The binder covers a mostly helical surface of a TfoX N-terminal domain-containing protein from Anaerolineae. One helix offers acidic side chains beside a patch of valines, and a neighboring stretch adds alanine, leucine, threonine, proline and more aspartate. The binder is a nanobody, with binding loops CDR1, CDR2 and CDR3 on a supporting framework. All structures and binding effects described here are computed, and none has been measured.

Target sequence: MIHNDIVEDLEVVLRVALSQVAPDAVLMTKRMFGGAGFFVYGKIFAAWFRNDRLSLKLSEIDREYLLSLDDTAQSMMSAYIDVPTAWLTDPDALAPWLERSLAYSVKGK

Starting nanobody sequence: QVQLVESGGALVQPGGSLRLSCAASGFTSPKKLVRWYRQAPGKEREWVAGMLMKSSRISYEDSVKGRFTISRDDARNTVYLQMNSLKPEDTAVYYCNVFSERFYWGQGTQVTVSS

In silico complex, binder last:
């Protein structure tokens, strides 16, 4: 059982990456579907589905590109891709993709 | 006051080993993410390794996997980077970066790998 540990870690990762691409955004976390959803501006953009991964909500084109990389996977929800685990300690790698996720999720895709 | 002090940088021959330390003091909130960066002359600073402090999840940049190991000693409030099988390409100033409630950087420690 590591749900509390990984959710707090994911919040750290997301806050660090958000500071680069949306410094005014306030991260909100909701426990939902037995995992967690991550929100800014009232829109879900990322999730944790009770595994050791962070999932980003992304456009179909961005999802297809991420799936071509190592250490990614289609998440249990069709709009989400599990990002490489190395990005969890490299928010600089995550930040451009977080920006793409926000553009998709907040602007309506 | 918050301080991060890197130490352990030295001149070493190729194939040698060094252990870098990032000693922290003055933090009133937990360290949450600790990263090592390096900057070679004329290059941009690059990420090397990182640790999420709550879970101890660790990741490495591809070129150092299997050669570098990040670790921690919470009693000494210190994070380490063990560097083995050093190559001339590893020559750089190595920086510790800590996220707590904000970002903190150390001043760096020079590692030089040369025959």
């Amino acid at each position: 059982m590591i749900h509390n540990d990984i959710v707090e870690d994911l919040e750290v990762v997301l806050r660090v990456a958000l500071s680069q691409v949306a410094p005014d955004a306030v991260l909100m976390t909701k426990r939902m579907f037995g995992g967690a959803g991550f929100f800014v501006y009232g829109k879900i953009f990322a999730a944790w589905f009770r595994n050791d991964r962070l999932s980003l909500k992304l456009s179909e084109i961005d999802r297809e590109y991420l799936l071509s990389l190592d250490d990614t996977a289609q998440s249990m929800m069709s709009a989400y891709i599990d990002v490489p685990t190395a990005w969890l300690t490299d928010p600089d790698a995550l930040a451009p993709w977080l920006e793409r996720s926000l553009a998709y999720s907040v602007k309506g895709k | 006051q918050v301080q991060l002090v890197e130490s352990g940088g030295a001149l070493v021959q190729p194939g040698g080993s060094l252990r870098l330390s990032c000693a922290a003091s003055g933090f009133t909130s937990p360290k949450k993410l600790v990263r090592w960066y390096r900057q070679a002359p004329g290059k941009e600073r690059e990420w090397v390794a990182g640790m999420l402090m709550k879970s101890s999840r660790i990741s490495y940049e591809d070129s150092v996997k299997g050669r570098f190991t990040i670790s921690r000693d919470d009693a000494r409030n210190t994070v380490y980077l063990q560097m083995n099988s050093l190559k001339p390409e590893d020559t750089a100033v190595y920086y510790c970066n800590v996220f707590s409630e904000r970002f903190y950087w150390g001043q760096g420690t020079q590692v030089t790998v040369s025959s």

Residues are numbered sequentially along each chain, without an antibody numbering scheme. Every replacement is in the binder, and each mutant is made from and compared with the parent, the best design so far.

Problem: What does p.Ser56Gly, in CDR2, do to the starting design?

Solution: It is predicted to impair binding. Ser56 has no steady contact with the target, yet the mutant cannot be placed with confidence. Contacts do not explain this; glycine may loosen a loop whose other residues need to stay in position.

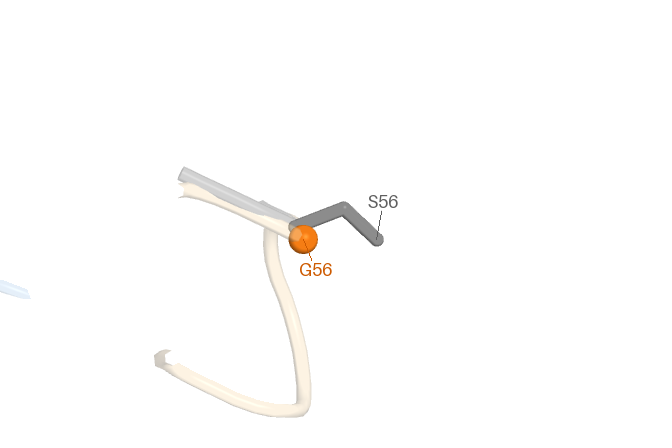
Close-up of p.Ser56Gly, with no target residue near enough to draw; close-ups show old side chains in gray, new ones in orange and target residues in blue. In every panel, a dashed line is a polar contact in that particular model; the text follows the consensus of the predictions, so the two can differ.

Problem: How does CDR1 respond to p.Lys32Val + p.Leu33Tyr?

Solution: The pair is computed to be highly unfavorable. In the parent, Lys32 rests against target Val12, and Leu33 against target Thr89 and Pro91. No reliable binding pose emerges for the mutant. Tyrosine may be too bulky here, but the two effects cannot be separated.

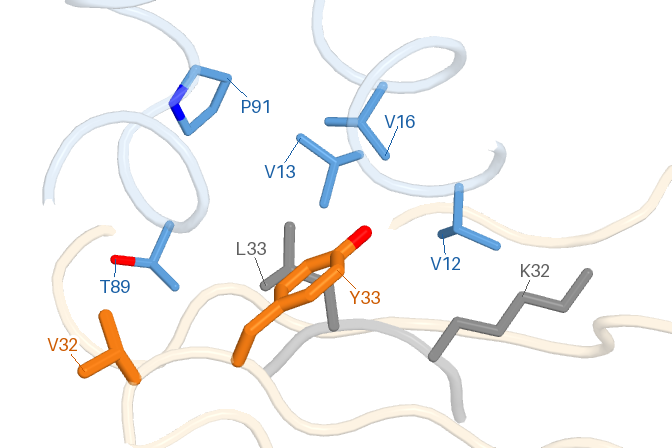
Close-up of p.Lys32Val + p.Leu33Tyr with target Val12, Val13, Val16, Thr89 and Pro91.

Problem: What follows from giving CDR2 an extra side chain with p.Gly50Thr?

Solution: Binding is predicted to be severely impaired. Gly50 only grazes target Thr89, and with threonine the pose becomes uncertain. The glycine probably leaves room for the target to approach, room that a branched side chain would take up.

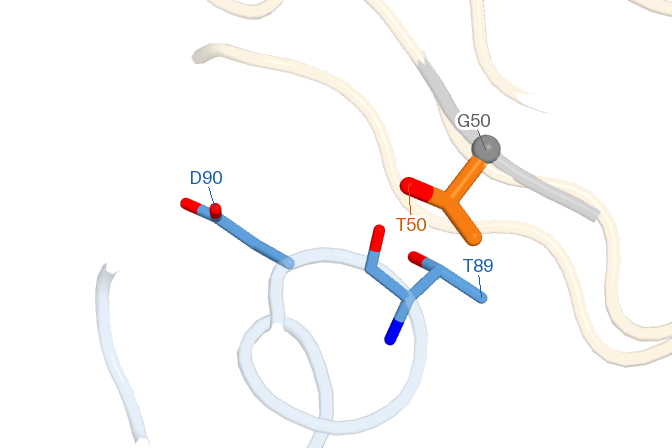
Close-up of p.Gly50Thr, overlaid on the parent's pose, with target Thr89 and Asp90.

Problem: How does the CDR2 mutant p.Leu52Met + p.Ser55Asn fare?

Solution: It is predicted to be very harmful. Leu52 spans both parts of the site, touching target Asp9, Val12, Val13 and Thr89, while Ser55 hydrogen-bonds to target Asp9. The mutant has no dependable pose. Both replacements keep the general chemistry but alter shape, so either could spoil a close fit.

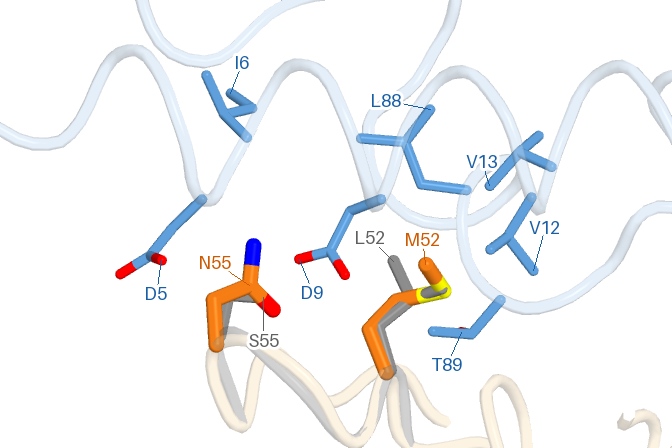
Close-up of p.Leu52Met + p.Ser55Asn, overlaid on the parent's pose, with target residues including Asp9, Val12, Val13 and Thr89.

Problem: What is the effect of p.Ser59Met, at the end of CDR2?

Solution: The computed effect is strongly unfavorable. Ser59 lies against target Ala86 and hydrogen-bonds to target Thr89 through both backbone and side chain. With methionine, the complex is not confidently modelled. The longer side chain lacks a hydroxyl and probably crowds this polar junction.

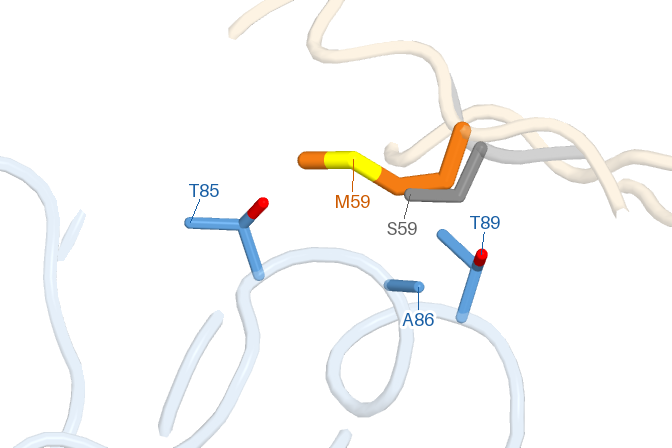
Close-up of p.Ser59Met with target Thr85, Ala86 and Thr89.

Problem: What happens in CDR3 with p.Phe103Met?

Solution: This is predicted to improve binding, and the mutant becomes the parent. Both side chains lie against target Val16, so no new partner explains the gain. Flexible methionine may settle around the valine more easily than a rigid ring does.

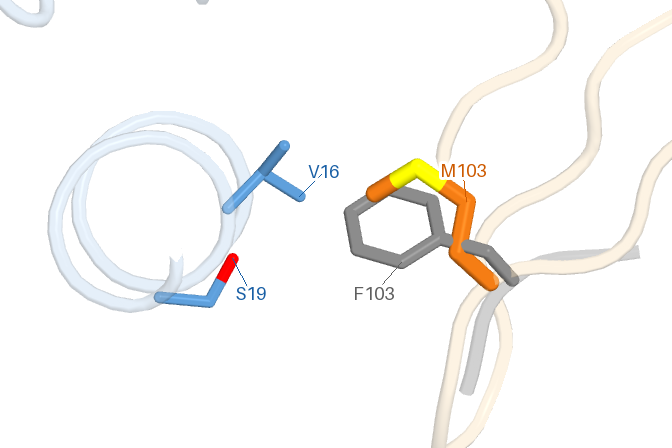
Close-up of p.Phe103Met with target Val16 and Ser19.

Problem: How does p.Leu33Val, a shortening in CDR1, compare with this parent?

Solution: It is predicted to impair binding greatly, so Leu33 stays. Leucine reaches target Thr89 and Pro91, whereas valine leaves the pose in doubt. Valine is also hydrophobic, but it is shorter and branches nearer the backbone, so it may fail to fill the same space.

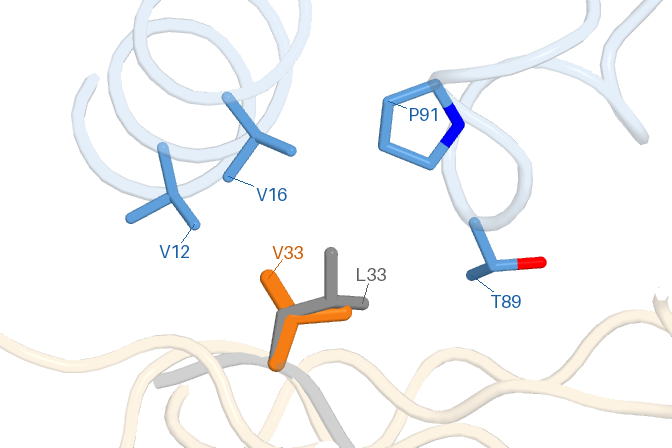
Close-up of p.Leu33Val, overlaid on the parent's pose, with target Val12, Val16, Thr89 and Pro91.

Problem: What comes of adding a hydroxyl to CDR3 through p.Phe99Tyr?

Solution: The replacement is computed to be favorable and is carried forward. Either ring covers target Val12 and Val16, a suitable nonpolar surface. No hydrogen bond to the target appears for the hydroxyl, so the contacts leave the gain unexplained.

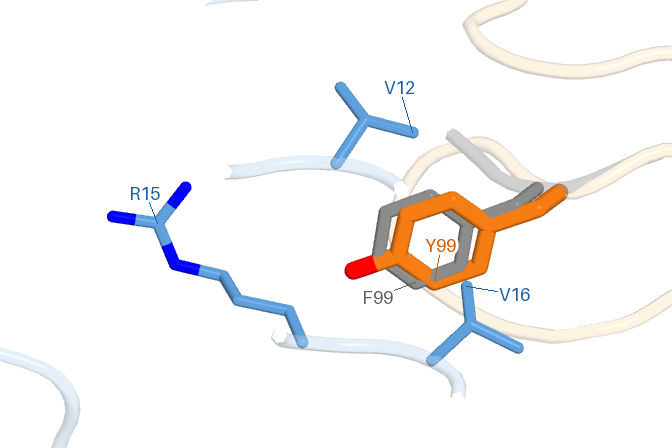
Close-up of p.Phe99Tyr with target Val12, Arg15 and Val16.

Problem: What does p.Ser55Thr + p.Arg57Ile do in CDR2?

Solution: Together they are predicted to be helpful, giving a new parent. Thr55 keeps serine's hydrogen bond to target Asp9, adds another from its backbone, and nestles against target Asp5, Ile6 and Asp9. Ile57 meets target Leu88 as arginine did, now with a wholly nonpolar side chain.

Nearby, binder Lys54 gains contact with target Asp5 and a backbone hydrogen bond to Asp9, and binder Ser59 bonds to the backbone of target Thr85. The whole loop seems better seated, though neither replacement can take the credit alone.

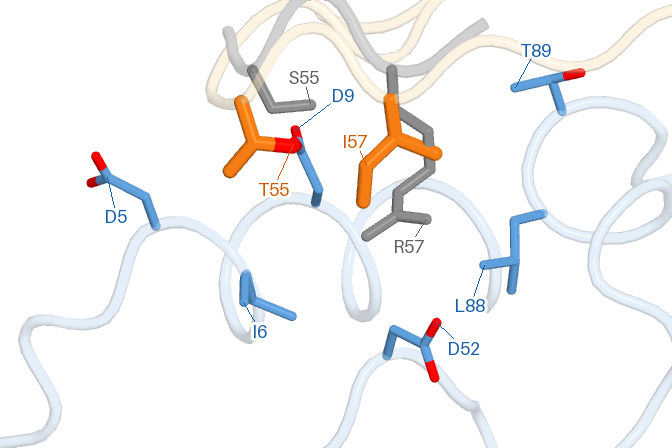
Close-up of p.Ser55Thr + p.Arg57Ile with target residues including Asp5, Ile6, Asp9, Leu88 and Thr89.

Problem: What does removing a CDR1 charge with p.Lys32Gln change?

Solution: It is predicted to be harmless, with no clear gain, and the parent stays. Glutamine touches target Val12 as lysine does, although binder Leu52 loses contact with that valine. The positive charge appears dispensable, perhaps because the side chain's carbon stem makes the contact.

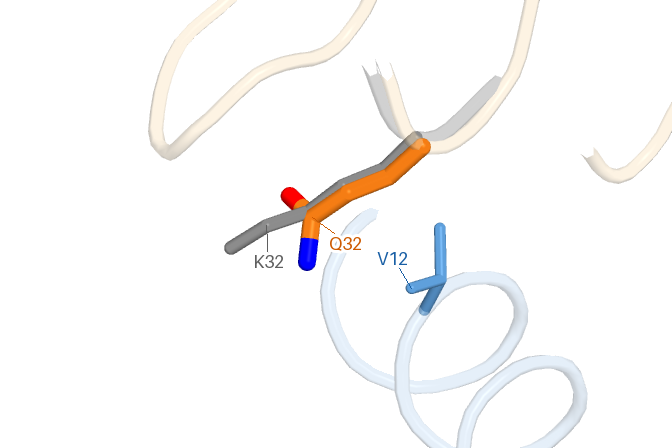
Close-up of p.Lys32Gln with target Val12.

Problem: How does p.Lys32Pro + p.Thr55Ile, spanning CDR1 and CDR2, turn out?

Solution: This mutant is computed to be very unfavorable. Pro32 still touches target Val12. Ile55 retains contact with target Asp5 and Ile6 and the backbone bond to Asp9, but has no hydroxyl for the side-chain bond. Binder Leu33 gains target Val12 and loses Pro91, and a new salt bridge from binder Lys54 to target Asp5 does not compensate. The missing hydroxyl, a proline-constrained CDR1, or both could be responsible.

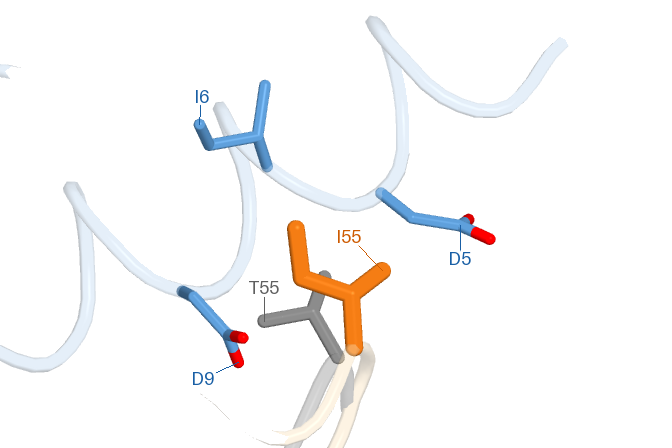
Close-up of p.Thr55Ile with target Asp5, Ile6 and Asp9.

Problem: What happens when p.Tyr99Phe restores the original CDR3 ring in the current parent?

Solution: Predicted binding is essentially unchanged, and Tyr99 is retained. Both rings cover target Val12 and Val16. Tyrosine's earlier advantage does not reappear, so the hydroxyl's value may be marginal or depend on the rest of the design.

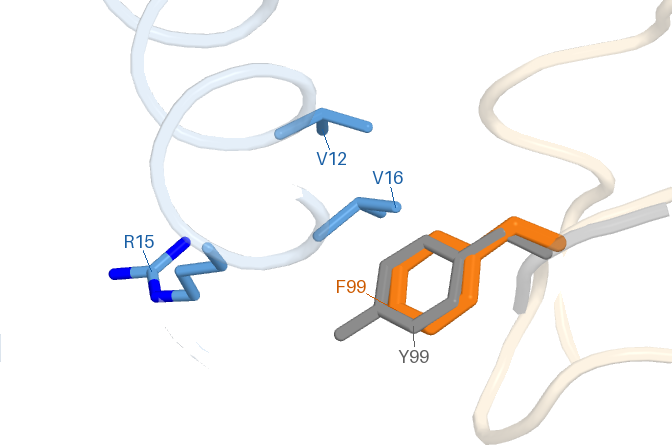
Close-up of p.Tyr99Phe with target Val12, Arg15 and Val16.

Problem: What is the result of p.Lys54Arg + p.Ile57Ser in CDR2?

Solution: The combination is predicted to be highly harmful. Arg54 trades lysine's salt bridge with target Glu8 for one with Asp9, and bonds to the backbone of target Asp5 while losing its own backbone bond to Asp9. Ser57 gives up target Leu88 and merely brushes Thr89. Binder Leu33 and Trp47 also lose their packing against target Thr89, and binder Leu52 against target Asp9. Losing the nonpolar cover on Leu88 is a plausible cause, but arginine may contribute.

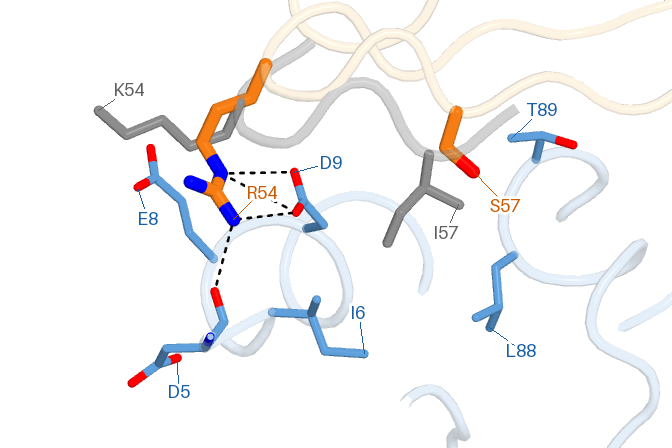
Close-up of p.Lys54Arg + p.Ile57Ser with target Asp5, Ile6, Glu8, Asp9, Leu88 and Thr89.

Problem: How does an aromatic ring in CDR1, p.Leu33Phe, affect the design?

Solution: A large impairment of binding is predicted. Phenylalanine keeps target Thr89 and reaches Val12 and Val16, but leaves Pro91. Binder Tyr37 loses its hydrogen bond to target Asp92, and binder Leu52 loses target Val12 and Leu88, despite new bonds from binder Ser59 to target Ala86 and Thr89. The ring seems to displace its neighbors. With valine also unfavorable, position 33 appears to need leucine's particular size and shape.

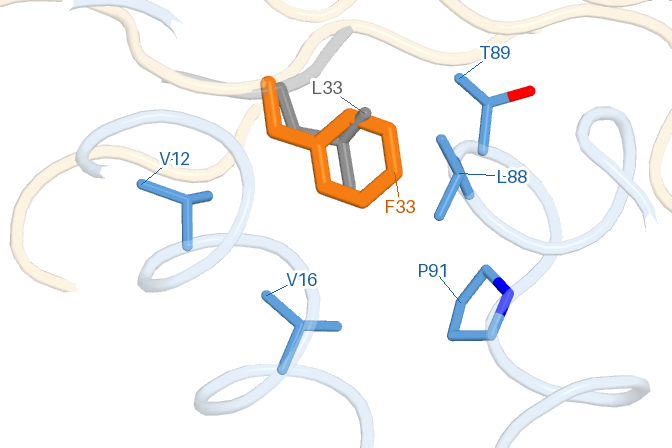
Close-up of p.Leu33Phe with target Val12, Val16, Leu88, Thr89 and Pro91.

Problem: What does p.Thr55Ser + p.Tyr99Glu do across CDR2 and CDR3?

Solution: It is computed to be strongly unfavorable. Ser55 keeps its hydrogen bonds to target Asp9 but loses threonine's packing on Asp5, Ile6 and Asp9. Glu99 touches target Val16 but no longer Val12. Binder Leu33, Tyr37 and Leu52 lose target Pro91, Asp92 and Val12, respectively. A carboxylate is probably ill suited to valines on an already acidic face, although the smaller residue at 55 may share the blame.

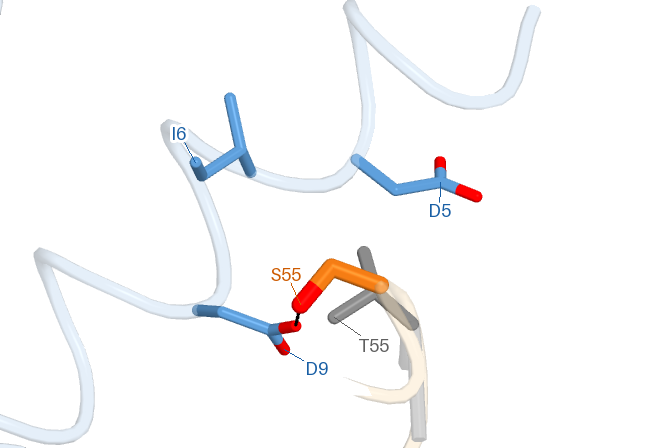
Close-up of p.Thr55Ser with target Asp5, Ile6 and Asp9.

Problem: What follows from enlarging the CDR3 ring with p.Tyr99Trp?

Solution: The replacement is predicted to be neutral, leaving the parent in place. Tryptophan lies on target Val16 but drops tyrosine's contact with Val12. The position seems to accept several aromatic shapes, with no reward for extra bulk.

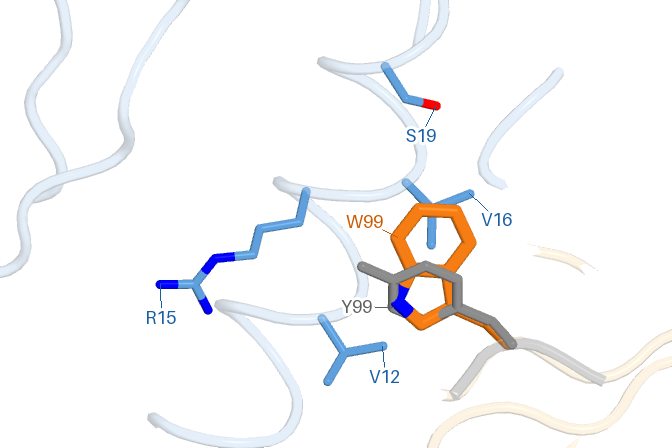
Close-up of p.Tyr99Trp with target Val12, Arg15, Val16 and Ser19.

Problem: How does p.Leu52His fare in CDR2?

Solution: It is predicted to be severely harmful. In this parent, Leu52 fits among target Asp9, Val12, Val13, Leu88 and Thr89; with histidine, no trustworthy pose is found. A flat, polar ring likely suits this largely nonpolar spot poorly. The earlier mutant containing methionine hints that shape matters too, though it carried another replacement.

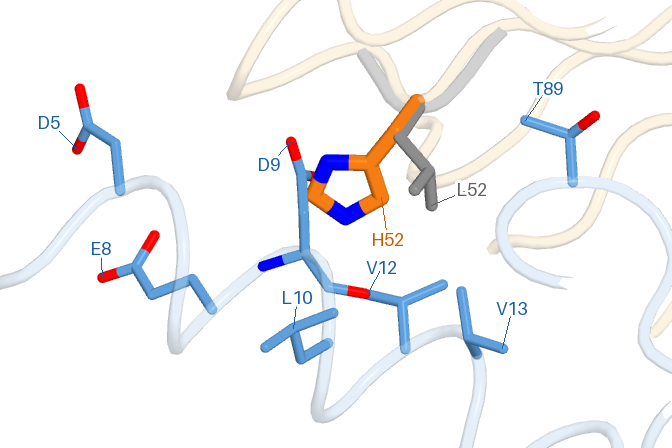
Close-up of p.Leu52His, overlaid on the parent's pose, with target residues including Asp9, Val12, Val13 and Thr89.

Problem: What is the effect of removing a CDR2 charge with p.Lys54Val?

Solution: It is predicted to be harmless but no improvement, so Lys54 remains. Valine gives up the salt bridge to target Glu8 and contact with Asp5, yet rests against target Asn4, Glu8 and Asp9 and keeps the backbone bond to Asp9. Binder Thr55 loses target Ile6, while binder Ser59 shifts its hydrogen bonding from target Thr85 to Ala86 and Thr89. The salt bridge thus looks replaceable by packing.

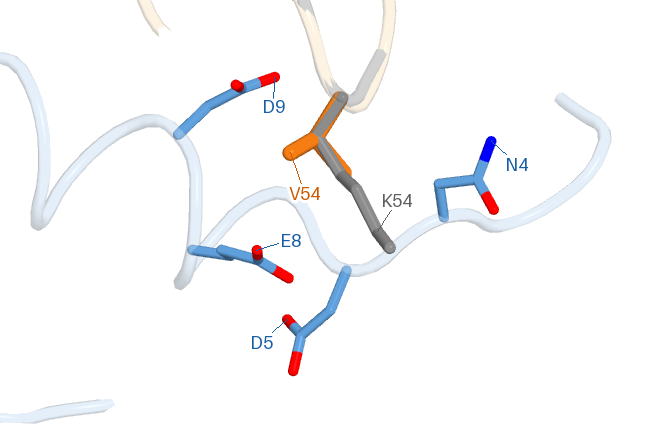
Close-up of p.Lys54Val with target Asn4, Asp5, Glu8 and Asp9.

The best design overall carries p.Ser55Thr + p.Arg57Ile + p.Phe99Tyr + p.Phe103Met. It is predicted to bind far better than the starting nanobody, and its interface is modelled with confidence.

Final nanobody sequence: QVQLVESGGALVQPGGSLRLSCAASGFTSPKKLVRWYRQAPGKEREWVAGMLMKTSIISYEDSVKGRFTISRDDARNTVYLQMNSLKPEDTAVYYCNVYSERMYWGQGTQVTVSS

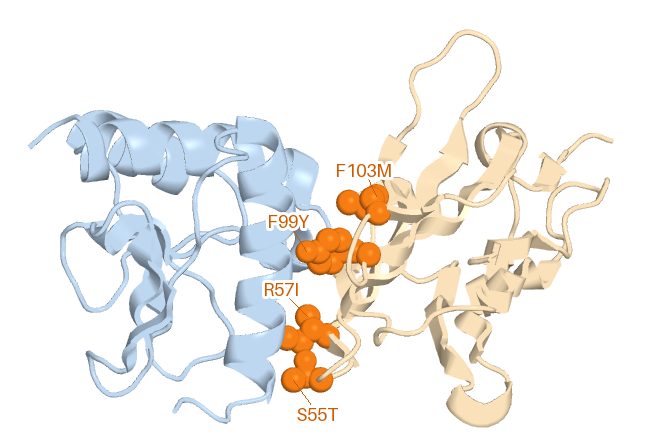
The whole final complex, with the target in pale blue, the binder in pale orange and side chains that differ from the start as orange spheres.

For this target, the predictions favor a closely fitted nonpolar center. Binder Leu33 lies on target Thr89 and Pro91, and binder Leu52 bridges target Val12 and Val13 to Leu88 and Thr89, with glycine at binder position 50 apparently leaving room. Over the target's valines, they favor an aromatic ring at binder position 99 and methionine at 103.

Around that center, the predictions favor small hydroxyl-bearing binder residues: Thr55 at target Asp9, in combination with Ile57 on target Leu88, and Ser59 beside target Thr85, Ala86 and Thr89. The binder's framework adds Trp47 at target Thr89, Arg35 at target Pro91 and Tyr37 at target Asp92, though their importance is untested. The positive charges at binder positions 32 and 54 each appear optional.

The predictions argue against resizing Leu33, putting a polar ring at 52, adding bulk at 50 or 59, and placing glycine at 56. Less certainly, because the evidence comes from paired replacements, they also discourage losing the hydroxyl at 55, shrinking 57 to serine and putting an acid at 99.